# Mutating a minibinder against Acinetobacter 4-diphosphocytidyl-2-C-methyl-D-erythritol kinase

Target sequence: MNPIRIPSPAKLNLFLHITGRRQDGYHELQTIFALIDLYDYLSFEYTVQDHIEVKGLQQVEQQHNLIYRAAQLLLPYRKTTQGCSITLEKHIPMGAGLGGGSSNAATTLLVLNKLWQCGLDQSQLLDLAIQLGADVPIFIYGQNAWAEGIGEIITPITDLPEKRYLILKPDCFISTQSLFSQKLLTRNSKPTKFAAYQQNPSDFGNNFEAIARTLYPEVEQAFQYLNQYGKVRLTGTGACVFVEIDCDADTDVMLTHAPYPGYVANSLTSSPVLDIVQSL

Starting binder: EETFEERLEKLSEERQNRIKDIRDKYAKLADAEDDEMDAIIAYIHMEDILYMVLLINYDEEIIEAIDDVVDTAENIEEAEERLEEVEKKFGL

The predicted pose of the binder on its target:
């Protein structure tokens, strides 16, 4: 079998709210996942023996890597006898609010379901995906989506406007602990609907944003740079920040002057993995 | 409605520090995960459980059960499963 090279998309959180406490005492969240054409690439190759390996990562990380874990979850359903070798070509910055690892896990589930003739339907793949992480199911759906509850209630969005983004990765690590230890973190945003977002998207933000800007000068610097182009947002818990840009913007100039590494990406209507998997 | 932080501030300094220590230990488990949304969910879940314990007047037995989970769980997935067992056992 010739190697199959699959583009695995990143995501943005167009907004991220922690909503108020329910009567039973638990908080929920709401977000929009937007898929973007910033890709990692996974190459799949059969092995001649019953062996699963992931290349492109340090050896110690393979046992905890979501790609390897995804392959292991499918192994009980495998109908073929070959293992697989998966080579990761990493382009999505790690730990940056872009969902690269979760996307790679979903791509692995979708591709190996076909290559190993496992025969799982979407519902079964989603059951495996949630075991790998709360972000993984969106990449199985392969569509832009409204997510709520504790991330498990996913409603596909078919009419999200196509956009172009400039993304910067500040040179810092944001710990989730540091954000949640802040008294000023908003935990009571009012629950809303996608229709409200459509009417006034600038009214929607990221509840971690203000704190990230306060605690991390690198994030604030990136915000100040991107603010000349539009309304800047944090994705996830950071550290990446993004702004919507015009389709004809001179992105070479924008990237050259940026204080941190930058990426230009377009929103997707759907994940390319779904079309590729259908042709396998 | 009273926030988690407002309720926490009413505790003795010793108890405040214990709650913070539990949160810090859980933070290490959550921050070690590859999936960012899992980390967010885990933090919210821990704060919600602790808030519930504070609503029932800081039950030492429940706090010790939670502390055992954060001290001995190997990863966030195990910790979350064991926290659900604590919730069932104590009616949280």
């Amino acid at each position: 079998m010739n190697p199959i090279r699959i583009p695995s998309p990143a995501k943005l959180n167009l907004f991220l709210h922690i909503t108020g406490r329910r009567q039973d005492g638990y908080h929920e969240l709401q977000t929009i996942f937007a898929l973007i054409d910033l890709y990692d690439y996974l190459s799949f190759e059969y092995t001649v023996q019953d062996h699963i390996e992931v290349k492109g990562l340090q050896q110690v990380e393979q046992q905890h890597n979501l790609i390897y874990r995804a392959a292991q979850l499918l192994l009980p359903y495998r109908k073929t006898t070959q293992g697989c070798s998966i080579t990761l070509e990493k382009h999505i910055p790690m730990g940056a609010g872009l969902g690269g690892g979760s996307s790679n896990a979903a791509t692995t589930l979708l591709v190996l379901n076909k290559l190993w003739q496992c025969g799982l339907d979407q519902s079964q793949l989603l059951d495996l995906a949630i075991q790998l992480g709360a972000d993984v199911p969106i990449f199985i759906y392969g569509q832009n989506a409204w997510a709520e509850g504790i991330g498990e209630i996913i409603t596909p969005i078919t009419d999200l406007p196509e956009k172009r983004y400039l993304i910067l990765k500040p040179d810092c690590f944001i710990s989730t602990q540091s954000l949640f230890s802040q008294k000023l973190l908003t935990r009571n945003s009012k629950p809303t609907k996608f229709a409200a977002y459509q009417q006034n998207p600038s009214d929607f933000g990221n509840n971690f944003e203000a704190i990230a800007r306060t605690l991390y000068p690198e994030v604030e610097q990136a915000f100040q740079y991107l603010n000349q182009y539009g309304k800047v947002r944090l994705t996830g818990t950071g550290a990446c920040v993004f702004v919507e840009i015009d389709c004809d913007a001179d992105t070479d100039v924008m990237l050259t002057h940026a204080p941190y590494p930058g990426y230009v990406a377009n929103s997707l209507t759907s994940s390319p993995v779904l079309d590729i998997v259908q042709s396998l | 409605e009273e926030t988690f932080e407002e309720r926490l501030e009413k505790l003795s300094e010793e108890r405040q520090n214990r709650i913070k220590d539990i949160r810090d230990k859980y933070a290490k488990l959550a921050d070690a995960e590859d999936d960012e949304m899992d980390a967010i969910i885990a933090y919210i879940h821990m704060e919600d459980i602790l808030y519930m314990v504070l609503l029932i007047n800081y039950d030492e037995e429940i706090i010790e059960a939670i502390d055992d989970v954060v001290d001995t769980a190997e990863n966030i997935e195990e910790a979350e499963e064991r926290l659900e067992e604590v919730e069932k056992k104590f009616g949280l």

All structures and binding changes here are computational predictions, not measurements.

## Round 1

Q: What does R23Q+Y51F do to the starting binder, the first parent?

A: The pair is predicted to be tolerated, and the parent stays. Q23 loses the arginine's hydrogen bond to the backbone of target F180, but also removes a positive charge near target R187, so the effects may cancel. F51 rests against target R21 as the tyrosine does, suggesting the hydroxyl is dispensable.

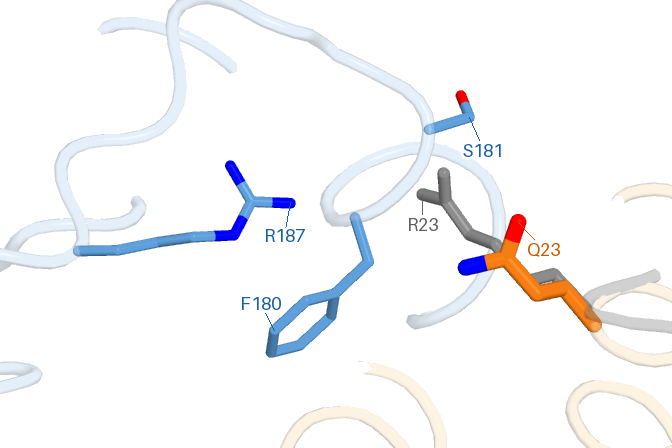
R23Q near target F180 and R187, with the old side chain gray, the new one orange and target residues blue. The close-ups each come from a single predicted structure, whose polar contacts are dashed; the discussion ignores those that don't recur across predictions.

## Round 2

Q: How does E36I+E87M fare?

A: It is expected to hurt and is dropped. Binder E36, at the start of helix 3, forms a salt bridge with target K11 and hydrogen bonds with target T237; isoleucine only packs there. In helix 5, M87 gives up a hydrogen bond to target Y26. Either polar loss could be responsible.

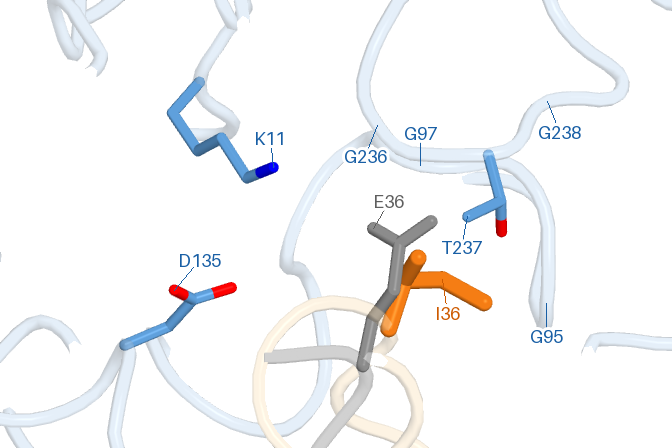
E36I among target K11, G97, D135 and T237.

## Round 3

Q: What follows from E36D+D38N?

A: The predicted effect is positive, and this becomes the parent. The shorter D36 keeps the salt bridge to target K11, while N38 keeps the hydrogen bond to the backbone of target A134. Nearby, binder D34 leaves target L66 and bonds to the backbone of target G95 and G101. Shedding a negative charge may ease repulsion from target D135, though neither mutation is tested alone.

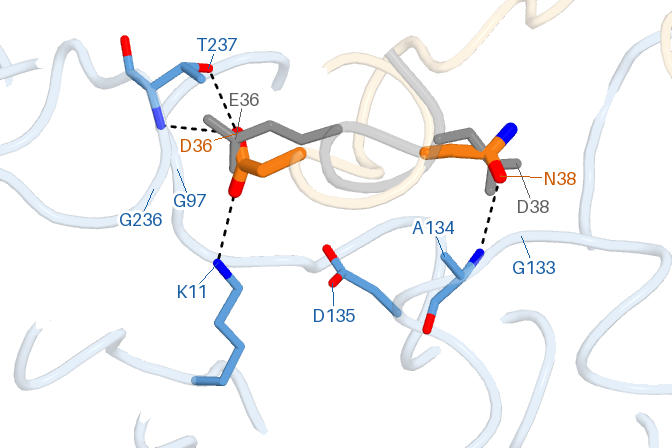
E36D+D38N with target K11, A134, D135 and T237.

## Round 4

Q: What happens with E5K+E87Y?

A: It is predicted to be very damaging, so the parent stands. In helix 1, K5 puts a positive charge beside target K183, and binder E9 loses its salt bridge to that lysine. Y87 also forfeits the hydrogen bond to target Y26. Repulsion and lost polar contacts plausibly add up.

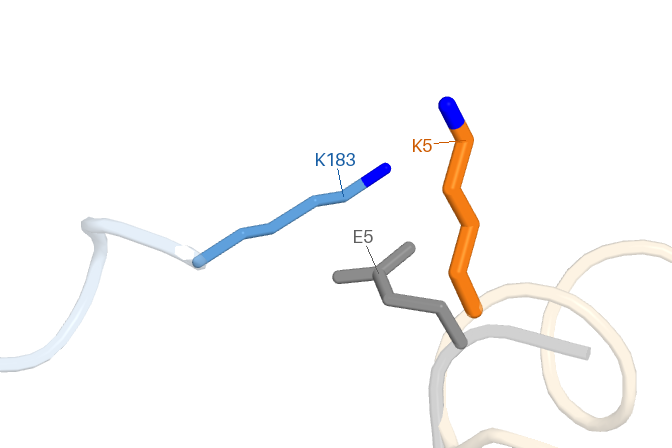
E5K beside target K183, with the old binder laid onto the new pose.

## Round 5

Q: How does R23F+D48V compare with the parent?

A: It is expected to hurt badly and is discarded. Binder D48 hydrogen-bonds to both the backbone and side chain of target H27, whereas valine merely touches target G25. F23 loses the bond to target F180. Since round 1 tolerates that loss, D48V is the likelier cause.

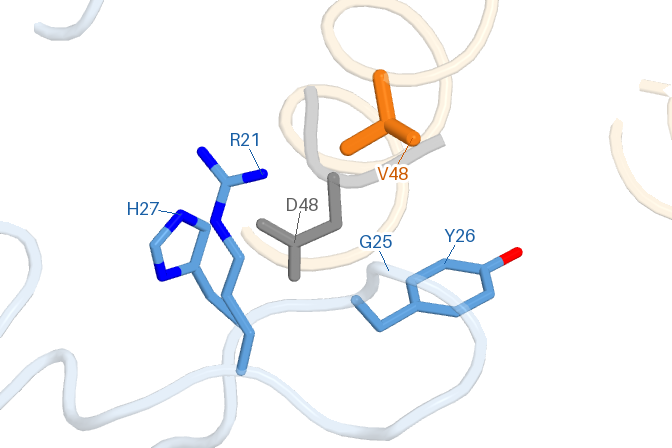
D48V near target G25, Y26 and H27.

## Round 6

Q: What is the effect of Y43G+E47K?

A: The predicted effect is strongly negative, and the parent remains. The variant cannot be placed reliably on the target, so its contacts are unknown. In the parent, Y43 lies against target T176, Q177 and F180, and binder E47 pairs with target R187. Glycine probably removes packing and loosens helix 3, while lysine would face a like charge.

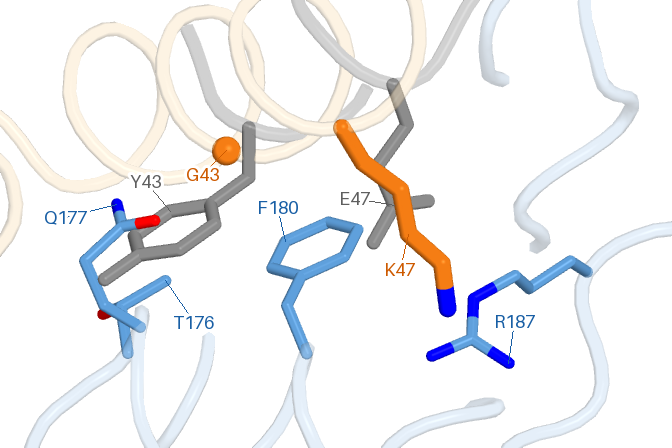
Y43G+E47K with target T176, Q177, F180 and R187.

## Round 7

Q: Where does D36E+N38S lead?

A: The predicted effect is neutral, leaving the parent in place. E36 still pairs with target K11, and S38 still bonds to the backbone of target A134. Either acid seems to serve at position 36, which hints that round 3 benefits from an uncharged residue at 38.

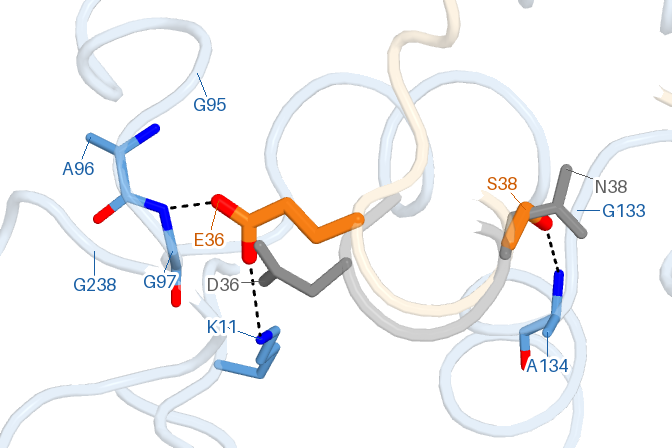
D36E+N38S near target K11, G133 and A134.

## Round 8

Q: What about E9G+D36A?

A: It is expected to hurt and is not kept. Each mutation removes a salt bridge, G9 to target K183 and A36 to target K11. Alanine also loses the hydrogen bond to target T237. As in round 2, this fits a need for an acid at 36, although the partner mutation may contribute.

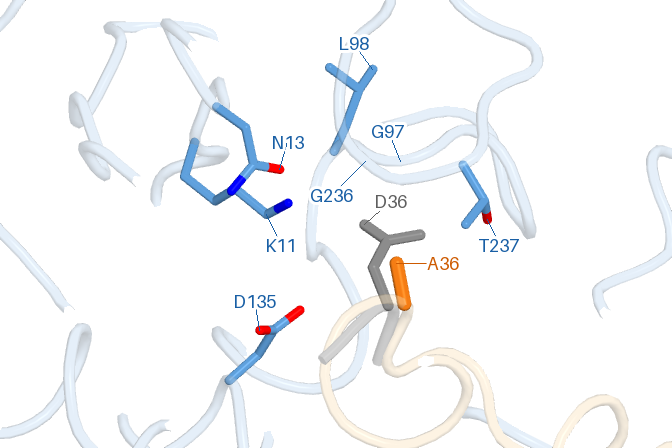
D36A among target K11, D135 and T237.

## Round 9

Q: What does Y43M+M52R do?

A: It is predicted to be advantageous and becomes the parent. M43 keeps the tyrosine's contacts with target T176 and F180 but not Q177, and binder A27 and D31 now pack against target T176. Further along helix 3, R52 adds a hydrogen bond to the existing contact with target Y26. That bond may help, and the flexible methionine may let helix 2 settle closer.

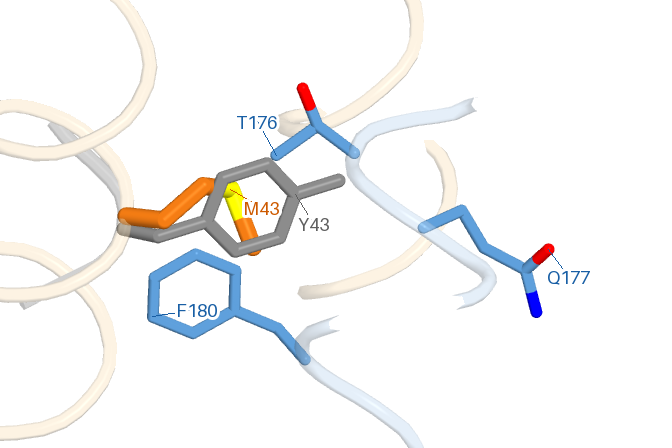
Y43M against target T176, Q177 and F180.

## Round 10

Q: How does M43Y+E74S turn out?

A: The predicted effect is strongly negative, so the parent stays. Y43 regains target Q177, but helix 2 loses contacts with target F173, T176 and F180. Binder loop position 74 has little contact before or after. The ring may displace helix 2, though the contacts do not explain so large a drop.

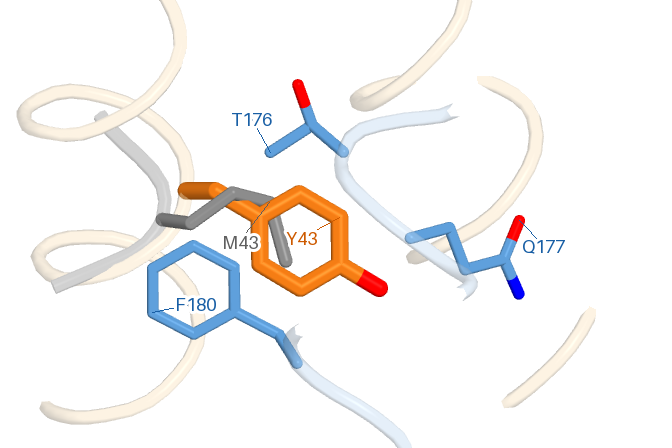
M43Y beside target T176, Q177 and F180.

## Round 11

Q: What comes of E1S+Y51W?

A: It is predicted to be tolerated but is not carried forward. Binder position 1 has no lasting target contact in either form, and W51 leans on target R21 just as tyrosine and phenylalanine do. Any of these rings appears adequate.

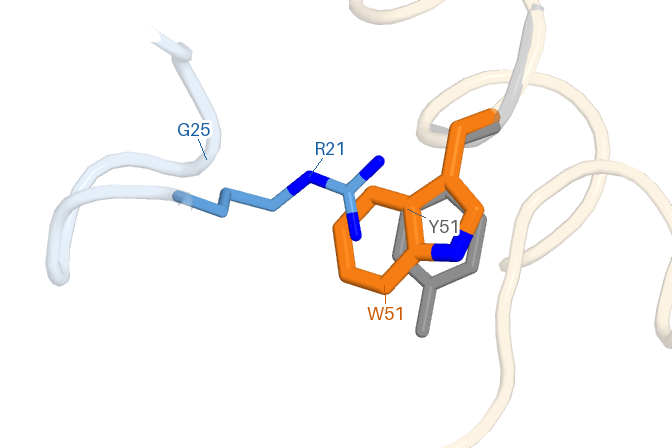
Y51W near target R21 and G25.

## Round 12

Q: How does the parent respond to D34E+M43Y?

A: The pair is expected to hurt and is set aside. In the binder loop before helix 3, E34 bonds to the backbone of target L66 instead of G95. Y43 still touches target T176 and F180, but binder A27 and R23 lose their respective contacts with them. This echoes round 10 and casts suspicion on the tyrosine.

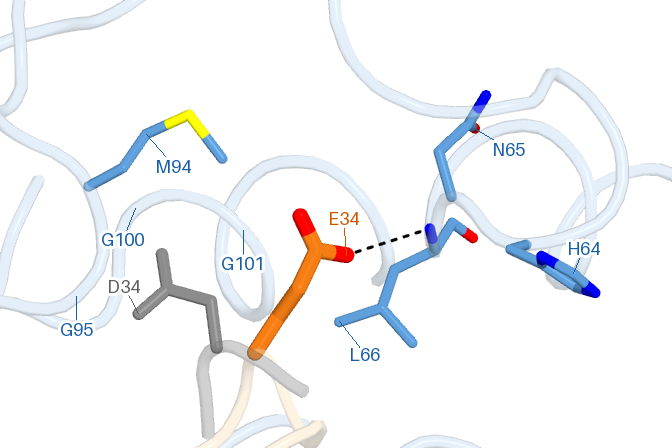
D34E with target L66, G95 and G101.

## Round 13

Q: What is predicted for N38S+M43Y?

A: The predicted effect is negative, and the parent is retained. S38 keeps the hydrogen bond to target A134 but packs less. Y43 adds contact with target Q177, while binder R23 again loses target F180, and helix 1 loses target K183. Serine is tolerated in round 7, so tyrosine seems the likelier cause.

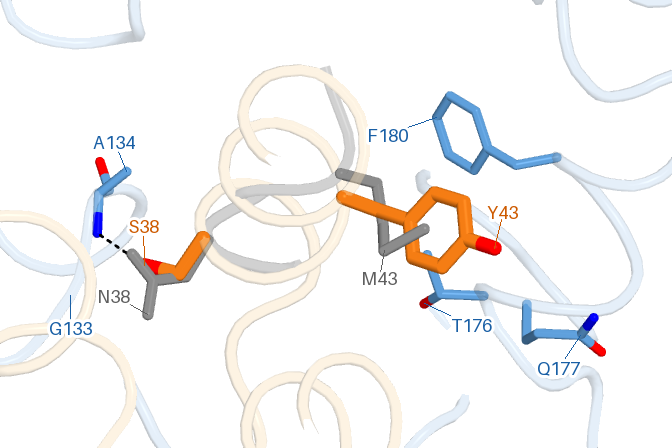
N38S+M43Y with target G133, A134, T176, Q177 and F180.

## Round 14

Q: And M43Y+Y51W?

A: It is predicted to be damaging and is dropped. W51 holds its contact with target R21, but Y43 keeps only target F180, and helix 2 again sheds contacts. Because round 11 tolerates W51, this is the clearest sign that methionine suits position 43 better in this parent.

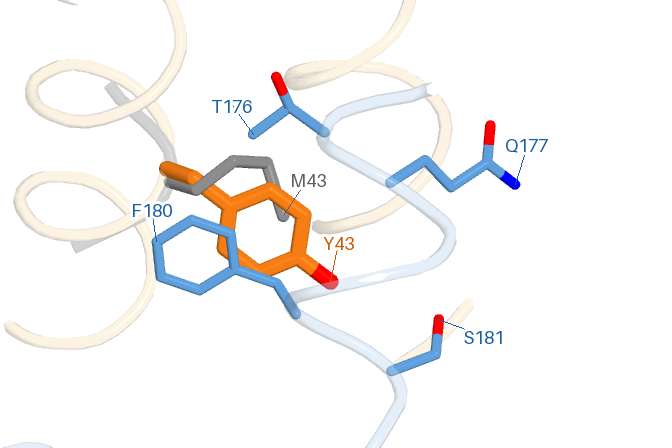
M43Y near target T176, F180 and S181.

## Round 15

Q: What does D34I+M37W change?

A: It is expected to make little difference, so the parent stays. Binder M37 sits among target L16, L29, F33 and D135, and tryptophan also reaches target T31, A134 and G151. I34 trades a hydrogen bond to target G95 for contact with target L66. A gain may offset a loss, or both mutations may be neutral.

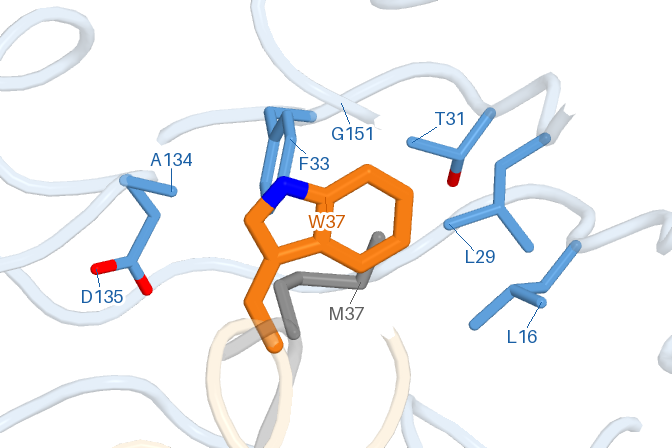
M37W among target L16, L29, T31 and F33.

## Round 16

Q: What results from M37N+E47Y?

A: It is expected to hurt greatly and is rejected. N37 gains a hydrogen bond to target D135 but leaves the hydrophobic target residues L16 and F33. Y47 stays against target F180 without the salt bridge to target R187. The new bond apparently cannot repay these losses.

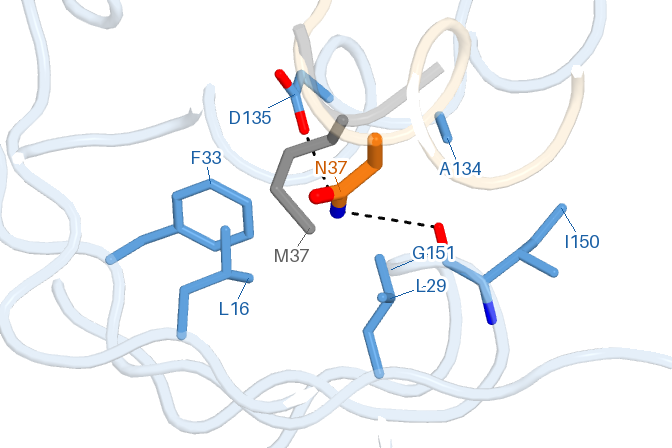
M37N with target L16, L29, F33 and D135.

## The best design and what the target favors

The best design comes from round 9, carries E36D+D38N+Y43M+M52R and is predicted to bind far better than the start.

Final sequence: EETFEERLEKLSEERQNRIKDIRDKYAKLADAEDDDMNAIIAMIHMEDILYRVLLINYDEEIIEAIDDVVDTAENIEEAEERLEEVEKKFGL

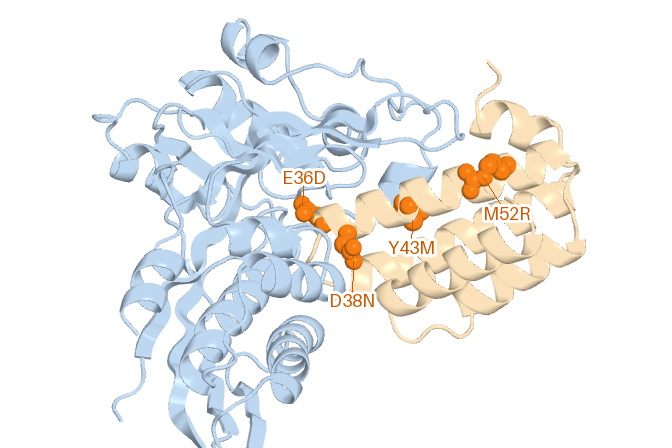
The final complex, with the target pale blue, the binder pale orange and side chains that differ from the start as orange spheres.

Binder helix 3 carries most of the modelled interface. The predictions favor an acid at 36 for target K11, another at 47 for target R187, and aspartate at 48 for target H27. They also favor a large hydrophobic residue at 37, a small neutral polar one at 38, and methionine at 43 together with arginine at 52. Position 51 accepts each aromatic ring tried. Outside this helix, the favored designs keep glutamates at 5 and 9 near target K183 and at 87 near target Y26.

Since the mutations come in pairs, these preferences are inferences. The predictions argue against lysines facing the target's positive charges, nonpolar replacements at 36 or 48, asparagine at 37, and glycine or a return to tyrosine at 43.